Student: The target is a transducer protein from Bacteroidaceae.

Target sequence: MAQNMMTMNRDDLLELKKRMENALDNDLLEDESFDINEFEEEVCTMEQDLEDYLPAARSSERKLITNILQLIAKVKDEYEFFDAAAERRALFPNGEDDY

Starting minibinder sequence: SSYEEYLRDLIVALKELADENPRLVEEMPEEVKERYPKLYALLSAGPEADVREEREEALEEAERVPEAKKDLSKLYRFFRRRLRELEEEAEEAQ

Structure prediction before any mutation:
Amino acid sequence: MAQNMMTMNRDDLLELKKRMENALDNDLLEDESFDINEFEEEVCTMEQDLEDYLPAARSSERKLITNILQLIAKVKDEYEFFDAAAERRALFPNGEDDY
Amino acid sequence: SSYEEYLRDLIVALKELADENPRLVEEMPEEVKERYPKLYALLSAGPEADVREEREEALEEAERVPEAKKDLSKLYRFFRRRLRELEEEAEEAQ
């Protein structure tokens, strides 16, 4: 899906950061209204959007985006989501490109 | 395509989990086995089998199903959770 990088502003980034911090600070699975499948789709979409935007981000935005991506990685581990980058790193610790 | 690469990585990860404990494949939801018979066959093969052809068949199968990313991601979380629970049960049974 194509993303309009000019529409991702700082308030959106801070909201994403807050959502990821909340997921790490709380056990969202205890909430009866929590939909883990929807959350996984949201997390993966947020990750892709941030990764797509990162090359064009200003330096102040880049630090915030990087922090959010690190939080996303922790959320994926906490909630047992599939994480392609983490799986490839575990299989090929020396950074093989042909996989 | 990045979608194809993602599905391939996910299928590989599912196979690695299935190879760790064949109980996981035995516990697969029946609707997943029915919708993805090529994936089920791949996951049922042992860790020593040469499955390159079966892996491509499972990928082609998944690419034909619009919901495949969602379905296989759910299966991945199921495998991860069940593997953890089985390990905990084994520790408590000692």
């Amino acid at each position: 899906m194509a993303q309009n990088m000019m529409t991702m502003n700082r308030d959106d980034l801070l909201e994403l950061k807050k959502r990821m911090e909340n997921a790490l600070d709380n056990d969202l699975l205890e909430d009866e209204s929590f939909d883990i499948n929807e959350f996984e789709e949201e997390v993966c979409t947020m990750e892709q959007d941030l990764e797509d935007y990162l090359p064009a981000a200003r330096s102040s935005e880049r630090k915030l985006i990087t922090n959010i991506l690190q939080l996303i990685a922790k959320v994926k581990d906490e909630y047992e989501f599939f994480d392609a980058a983490a799986e490839r790193r575990a299989l090929f610790p020396n950074g093989e490109d042909d996989y | 395509s990045s979608y194809e690469e993602y599905l391939r990585d996910l299928i590989v990860a599912l196979k690695e989990l299935a190879d760790e404990n064949p109980r996981l494949v035995e516990e697969m939801p029946e609707e997943v086995k029915e919708r993805y018979p090529k994936l089920y066959a791949l996951l049922s093969a042992g860790p020593e089998a040469d499955v390159r052809e079966e892996r491509e068949e499972a990928l082609e199968e998944a690419e034909r199903v619009p919901e495949a990313k969602k379905d296989l991601s759910k299966l991945y979380r199921f495998f991860r959770r069940r593997l953890r629970e089985l390990e905990e049960e084994a520790e408590e049974a000692q």

All structures and binding effects here are computed, and only experiments could confirm them.

If we change the binder's serine 73 to histidine, does it hold onto the target any differently?

Tutor: Yes, it is predicted to hold less well. Ser73, in the binder's sixth helix, only grazes target Glu40, and with histidine no reliable binding arrangement emerges. The larger ring may be hard to accommodate in this sequence, so the parent sequence stays.

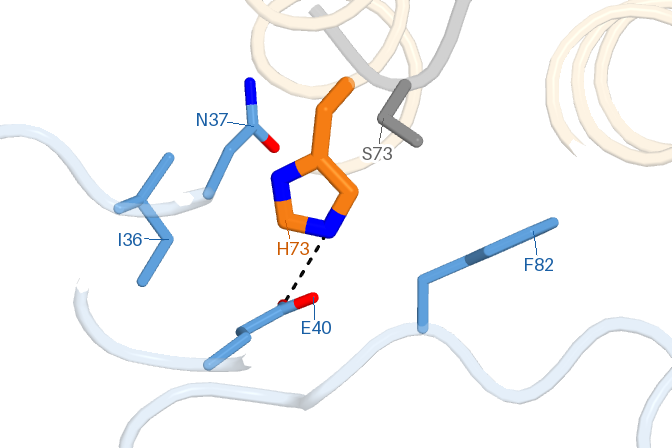
Serine 73 to histidine near target Asn37 and Glu40, with the old side chain gray, the new one orange and target residues blue. These views use one predicted model apiece and draw its polar contacts as dashes; the text goes by what most predictions agree on, which may be fewer bonds.

Student: What happens to binding if we go with glutamate 31 to aspartate?

Tutor: Predicted binding is roughly unchanged. This position in the third helix makes no lasting target contact with either side chain, which probably explains why shortening it matters so little. We keep glutamate.

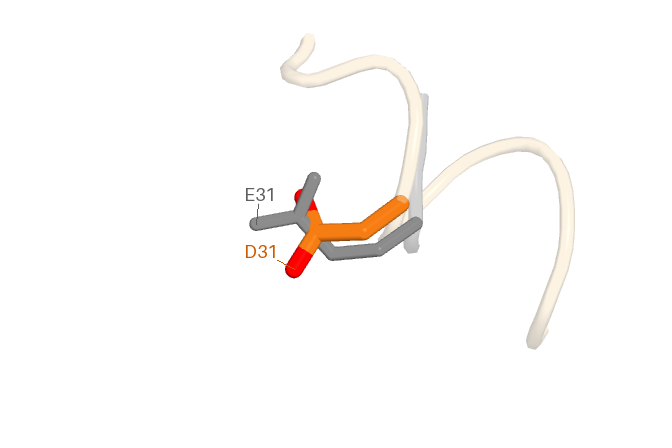
Glutamate 31 to aspartate, with no target residue close enough to draw.

Student: Suppose someone changes leucine 10 to methionine. Would that be an upgrade?

Tutor: No, more of a wash in the predictions. Leu10, in the first helix, rests against target Phe82, and methionine, similarly hydrophobic, does the same. Binder Tyr76 also picks up a contact with target Glu80, to no evident benefit. Leucine stays.

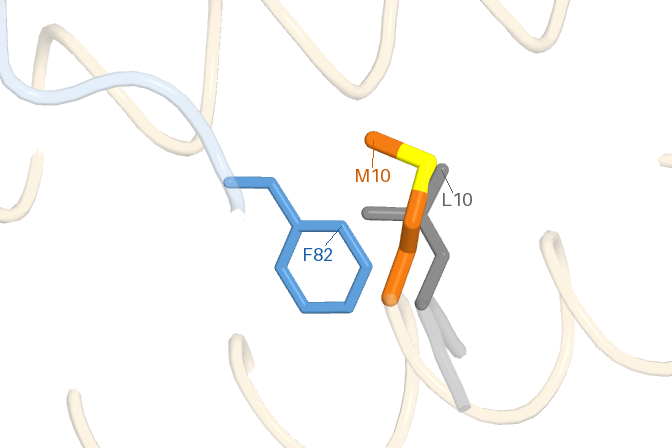
Leucine 10 to methionine beside target Phe82.

Student: Does alanine 13 to histidine reduce the binder's affinity?

Tutor: Yes, predicted affinity drops sharply. Ala13 sits a turn along from Leu10, also against target Phe82, and the mutant has no dependable placement on the target. Space that suits a methyl group may be too tight for a ring.

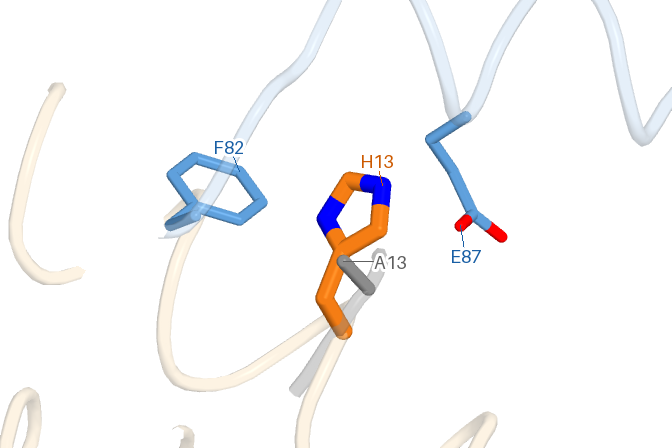
Alanine 13 to histidine near target Phe82 and Glu87.

Student: Quick sanity check on arginine 77 to methionine: gain, loss, or wash?

Tutor: A predicted loss. From the sixth helix, Arg77 lies against target Ile36, Glu80 and Phe81, hydrogen-bonds to Asn37 and forms a salt bridge with Glu40. The mutant's position is uncertain, plausibly because methionine mimics arginine's greasy stem but lacks its charged, hydrogen-bonding tip.

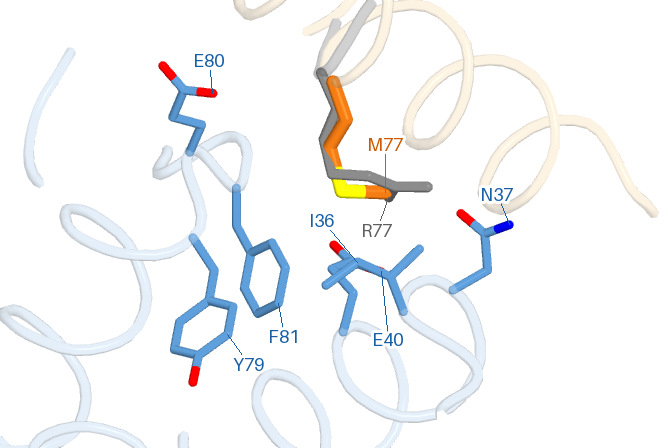
Arginine 77 to methionine among target Ile36, Asn37, Glu40, Glu80 and Phe81.

Student: With serine 73 to methionine, does the binder hold on any differently?

Tutor: Yes, its predicted grip is much weaker. Serine's light touch on target Glu40 gives way to a complex that cannot be modelled with confidence. A long nonpolar chain may be a poor neighbor for that carboxylate.

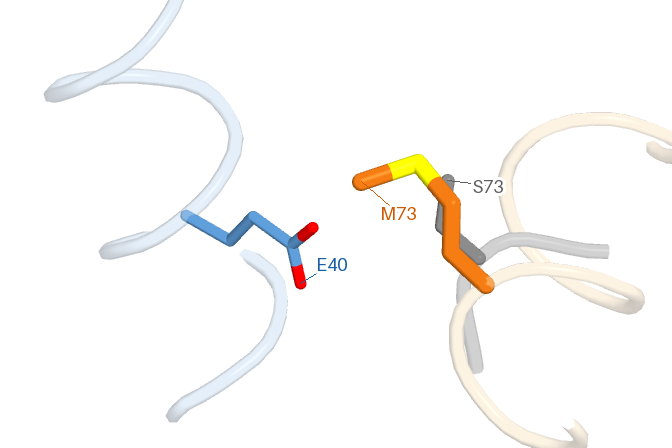
Serine 73 to methionine beside target Glu40.

Student: What happens if we go with arginine 80 to tyrosine?

Tutor: Predicted binding gets much weaker. Binder Arg80, in the sixth helix, leans against target Glu80, whereas the tyrosine mutant finds no convincing fit. Losing a positive charge beside an acidic residue is a likely cause.

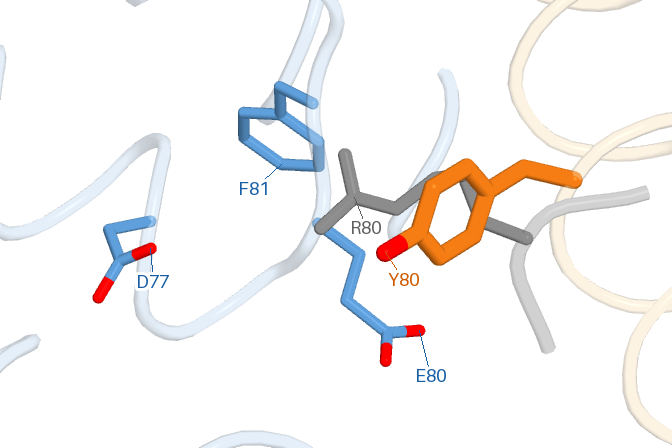
Arginine 80 to tyrosine near target Asp77, Glu80 and Phe81.

Student: Would arginine 80 to tryptophan be an upgrade?

Tutor: No, a large predicted downgrade. Again the docking becomes uncertain. Tryptophan offers plenty of surface, but it is rigid and uncharged, so it probably cannot replace arginine against target Glu80.

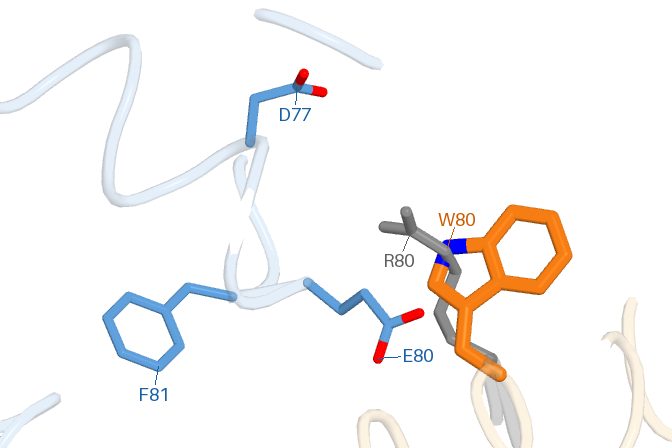
Arginine 80 to tryptophan near target Asp77, Glu80 and Phe81.

Student: Does arginine 80 to asparagine reduce affinity?

Tutor: Yes, it reduces predicted affinity, though less severely than the aromatics. This mutant also lacks a trustworthy placement. Since asparagine is small and polar, bulk alone cannot explain the pattern, and arginine's reach and charge toward target Glu80 seem to matter.

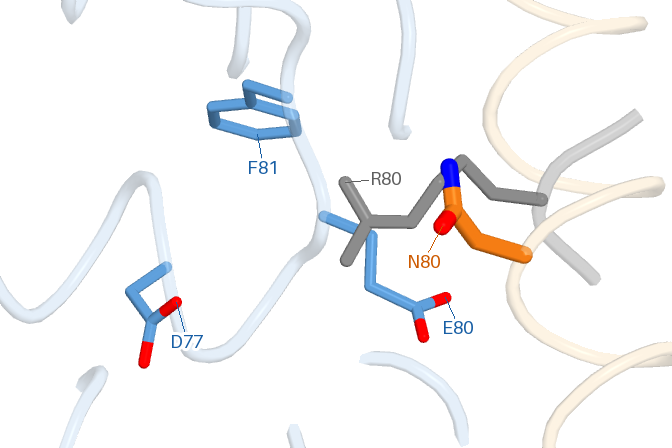
Arginine 80 to asparagine near target Asp77, Glu80 and Phe81.

Student: Alanine 13 to isoleucine: gain, loss, or wash?

Tutor: A large predicted loss, with no clear bound arrangement. Isoleucine's hydrophobicity should suit target Phe82, alanine's neighbor, so this result and the histidine one together suggest a shortage of room.

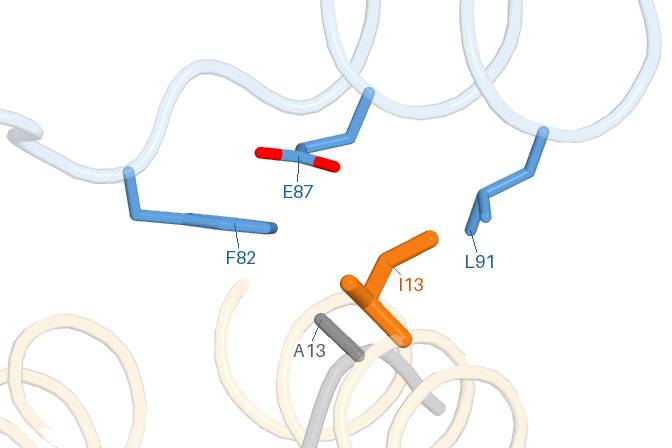
Alanine 13 to isoleucine near target Phe82, Glu87 and Leu91.

Student: If we change arginine 81 to tyrosine, does the hold change?

Tutor: Yes, the binder is predicted to hold less well, and its placement becomes doubtful. Arg81, in the sixth helix, only brushes target Glu80, so direct contacts explain little. Its charge may help near that acidic patch. The parent sequence is still the starting one.

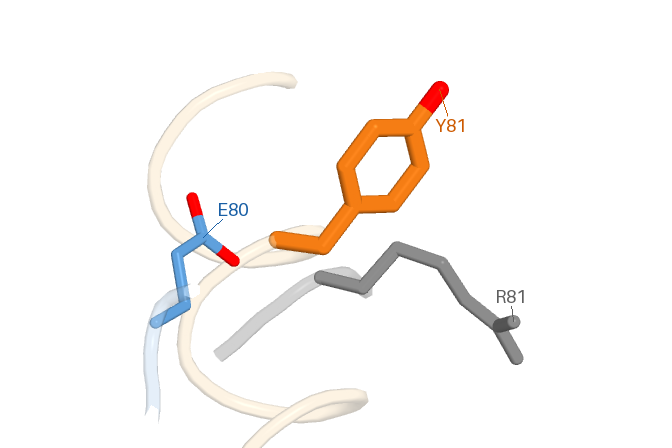
Arginine 81 to tyrosine near target Glu80.

Student: What happens with lysine 74 to glutamate?

Tutor: Predicted binding improves. Lys74, in the sixth helix, simply touches target Asn37. Glutamate keeps that contact and adds a hydrogen bond, for which its carboxylate is a good acceptor. Binder Lys69 also gains a salt bridge with target Glu41, and both changes may contribute. This mutant becomes the parent sequence.

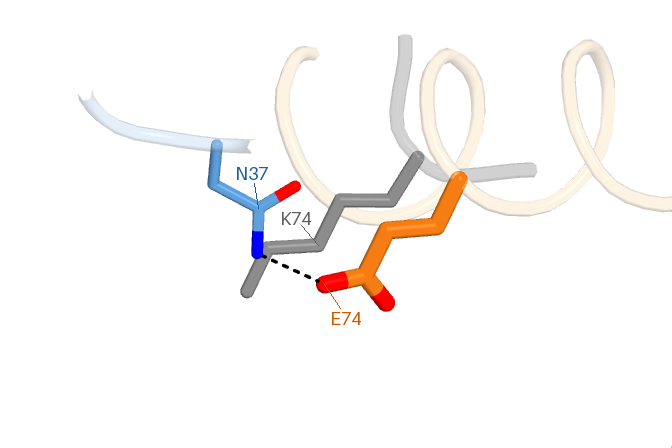
Lysine 74 to glutamate beside target Asn37.

Student: Suppose we change tyrosine 76 to methionine. Is that an upgrade?

Tutor: No, a steep predicted downgrade. Tyr76, in the sixth helix, nestles against target Phe81 and Phe82, and without it the binder has no well-defined position. A flexible methionine probably cannot match a flat ring against those aromatics.

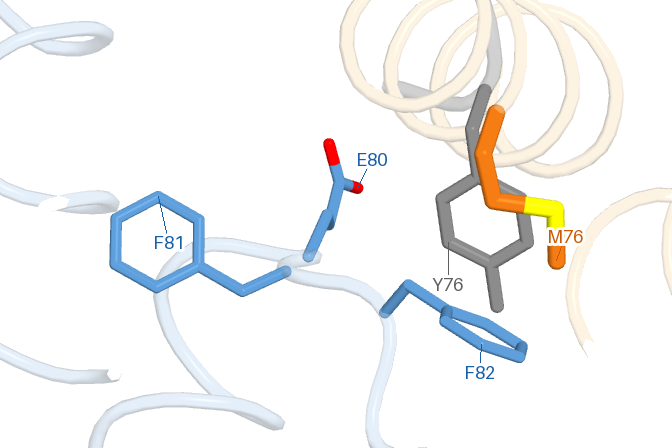
Tyrosine 76 to methionine near target Glu80, Phe81 and Phe82.

Student: Does leucine 10 to phenylalanine reduce affinity?

Tutor: Yes, predicted affinity falls. Phenylalanine still meets target Phe82, and binder Asp9 even gains a hydrogen bond to target Tyr99, so the contacts don't explain the decline. Perhaps a rigid ring fits less comfortably than leucine or methionine. We keep leucine.

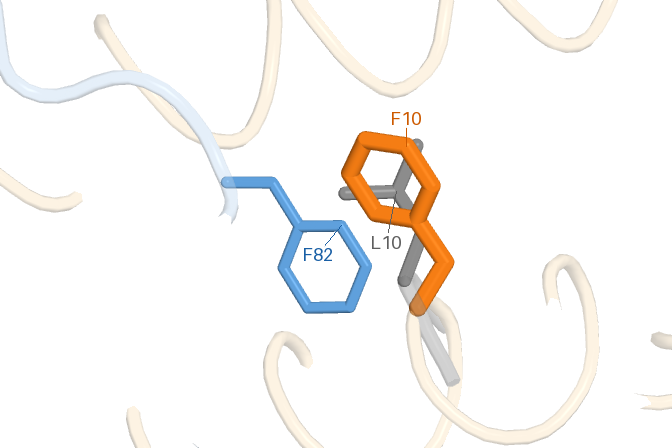
Leucine 10 to phenylalanine beside target Phe82.

Student: Quick check on glutamate 16 to arginine: gain, loss, or wash?

Tutor: A large predicted gain. Glu16, in the first helix, puts a negative charge near target Glu87. Arginine forms a salt bridge there instead and lies along target Ala90 and Leu91. Turning repulsion into attraction is the likely main reason. Binder Tyr76 also gains contacts with target Glu80 and Glu87, and binder Arg84 hydrogen-bonds to the backbone of target Asp77. The parent sequence now carries Arg16 and Glu74.

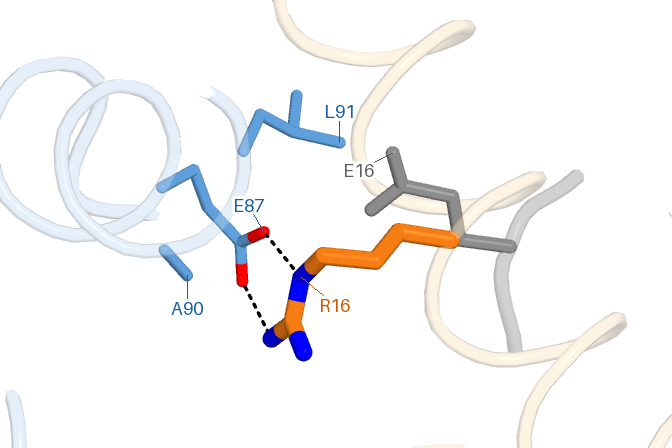
Glutamate 16 to arginine beside target Glu87, Ala90 and Leu91.

Student: If we change serine 73 to histidine in this parent sequence, does it hold on any differently?

Tutor: Yes, it is predicted to hold on better. Histidine settles against target Glu40, which serine hardly reaches. Some contacts disappear: binder Asp9 with target Phe82, binder Arg77 with target Glu80, and binder Arg84 with the backbone of target Asp77.

The same substitution hurt the starting sequence, so context matters. Glu74 and Arg16 may steady the complex enough for the ring to become useful, though their separate roles are untested. His73 joins the parent sequence.

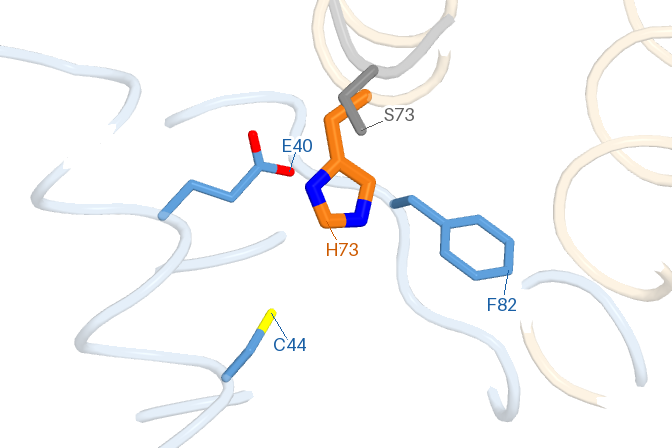
Serine 73 to histidine near target Glu40, Cys44 and Phe82.

Student: What happens if we go with arginine 80 to leucine?

Tutor: Predicted binding gets far weaker, and no credible complex emerges. In this parent sequence, binder Arg80 forms a salt bridge with target Asp77 as well as touching target Glu80. Leucine, like the other replacements here, lacks the charge these acids appear to favor.

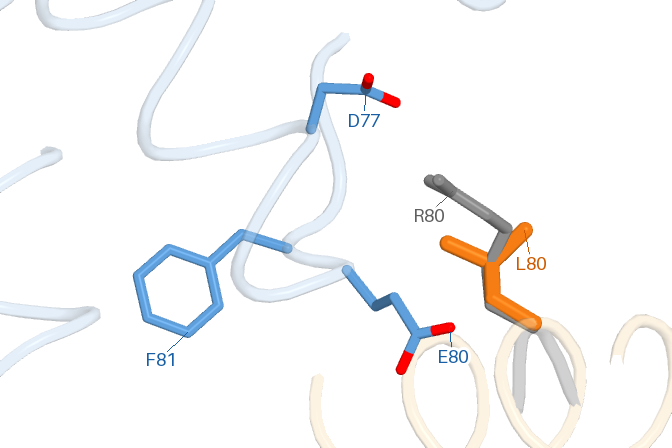
Arginine 80 to leucine, with the mutant laid onto the earlier design's pose near target Asp77, Glu80 and Phe81.

Student: Would glutamate 74 to proline be an upgrade?

Tutor: No, a major predicted downgrade, with the binder's placement unresolved. Proline cannot make glutamate's hydrogen bond to target Asn37, and it may also distort the sixth helix, which carries much of the interface.

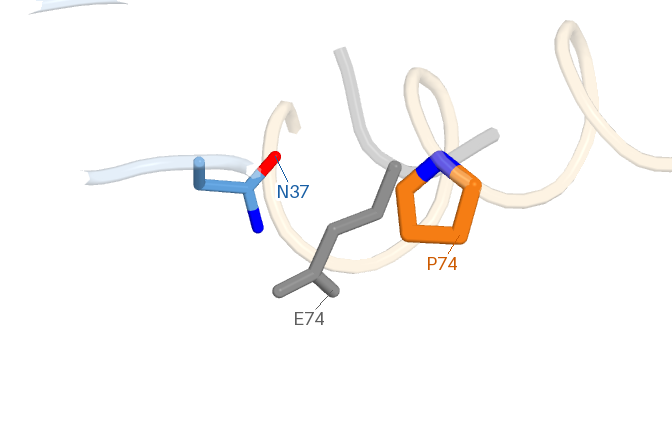
Glutamate 74 to proline beside target Asn37.

Student: Does arginine 84 to asparagine reduce affinity?

Tutor: No, predicted affinity stays about the same. Arg84, farther along the sixth helix, forms a salt bridge with target Glu80, and asparagine makes a hydrogen bond in its place. A polar partner seems sufficient here. The parent sequence keeps arginine.

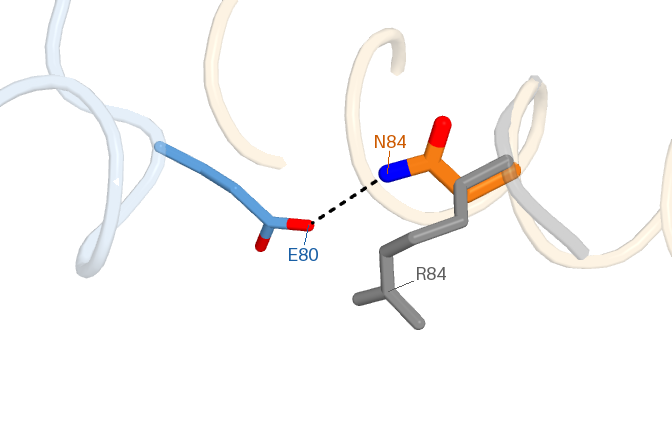
Arginine 84 to asparagine beside target Glu80.

Student: Which design comes out best overall?

Tutor: The one combining lysine 74 to glutamate, glutamate 16 to arginine and serine 73 to histidine. It is predicted to bind far better than the starting sequence, with a confidently modelled interface.

Final sequence: SSYEEYLRDLIVALKRLADENPRLVEEMPEEVKERYPKLYALLSAGPEADVREEREEALEEAERVPEAKKDLHELYRFFRRRLRELEEEAEEAQ

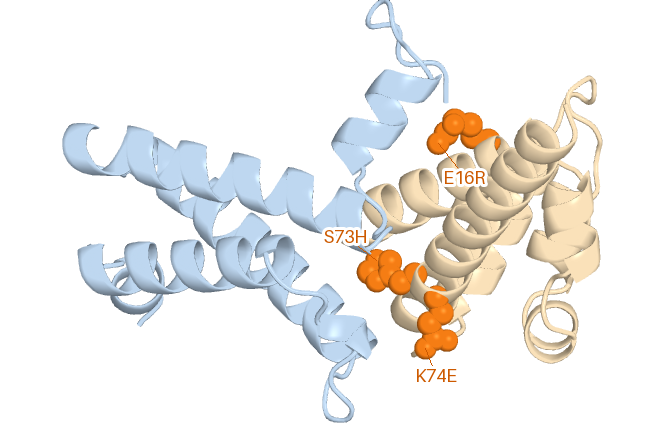
The whole final complex, with the target pale blue, the binder pale orange and the side chains that differ from the start as orange spheres.

Student: What does this target want from a binder?

Tutor: The predictions favor a close fit around target Phe81 and Phe82, supplied by the binder's first and sixth helices. That means an aromatic Tyr76, a small Ala13, and leucine or methionine at position 10.

Around that patch, they favor arginines facing acids: binder Arg16 at target Glu87, binder Arg77 at target Glu40, and binder Arg80 at target Asp77 and Glu80. Binder Arg81 also seems worth keeping, while position 84 tolerates asparagine. Positive charge is not favored everywhere, since binder Glu74, hydrogen-bonding to target Asn37, does better than lysine. Binder His73 helps beside target Glu40, but only in the sequence already carrying Glu74 and Arg16.

On the binder, the predictions argue against bulk at position 13, phenylalanine at 10, methionine at 73 or 76, a negative charge at 16, proline at 74, and uncharged replacements at 77, 80 or 81.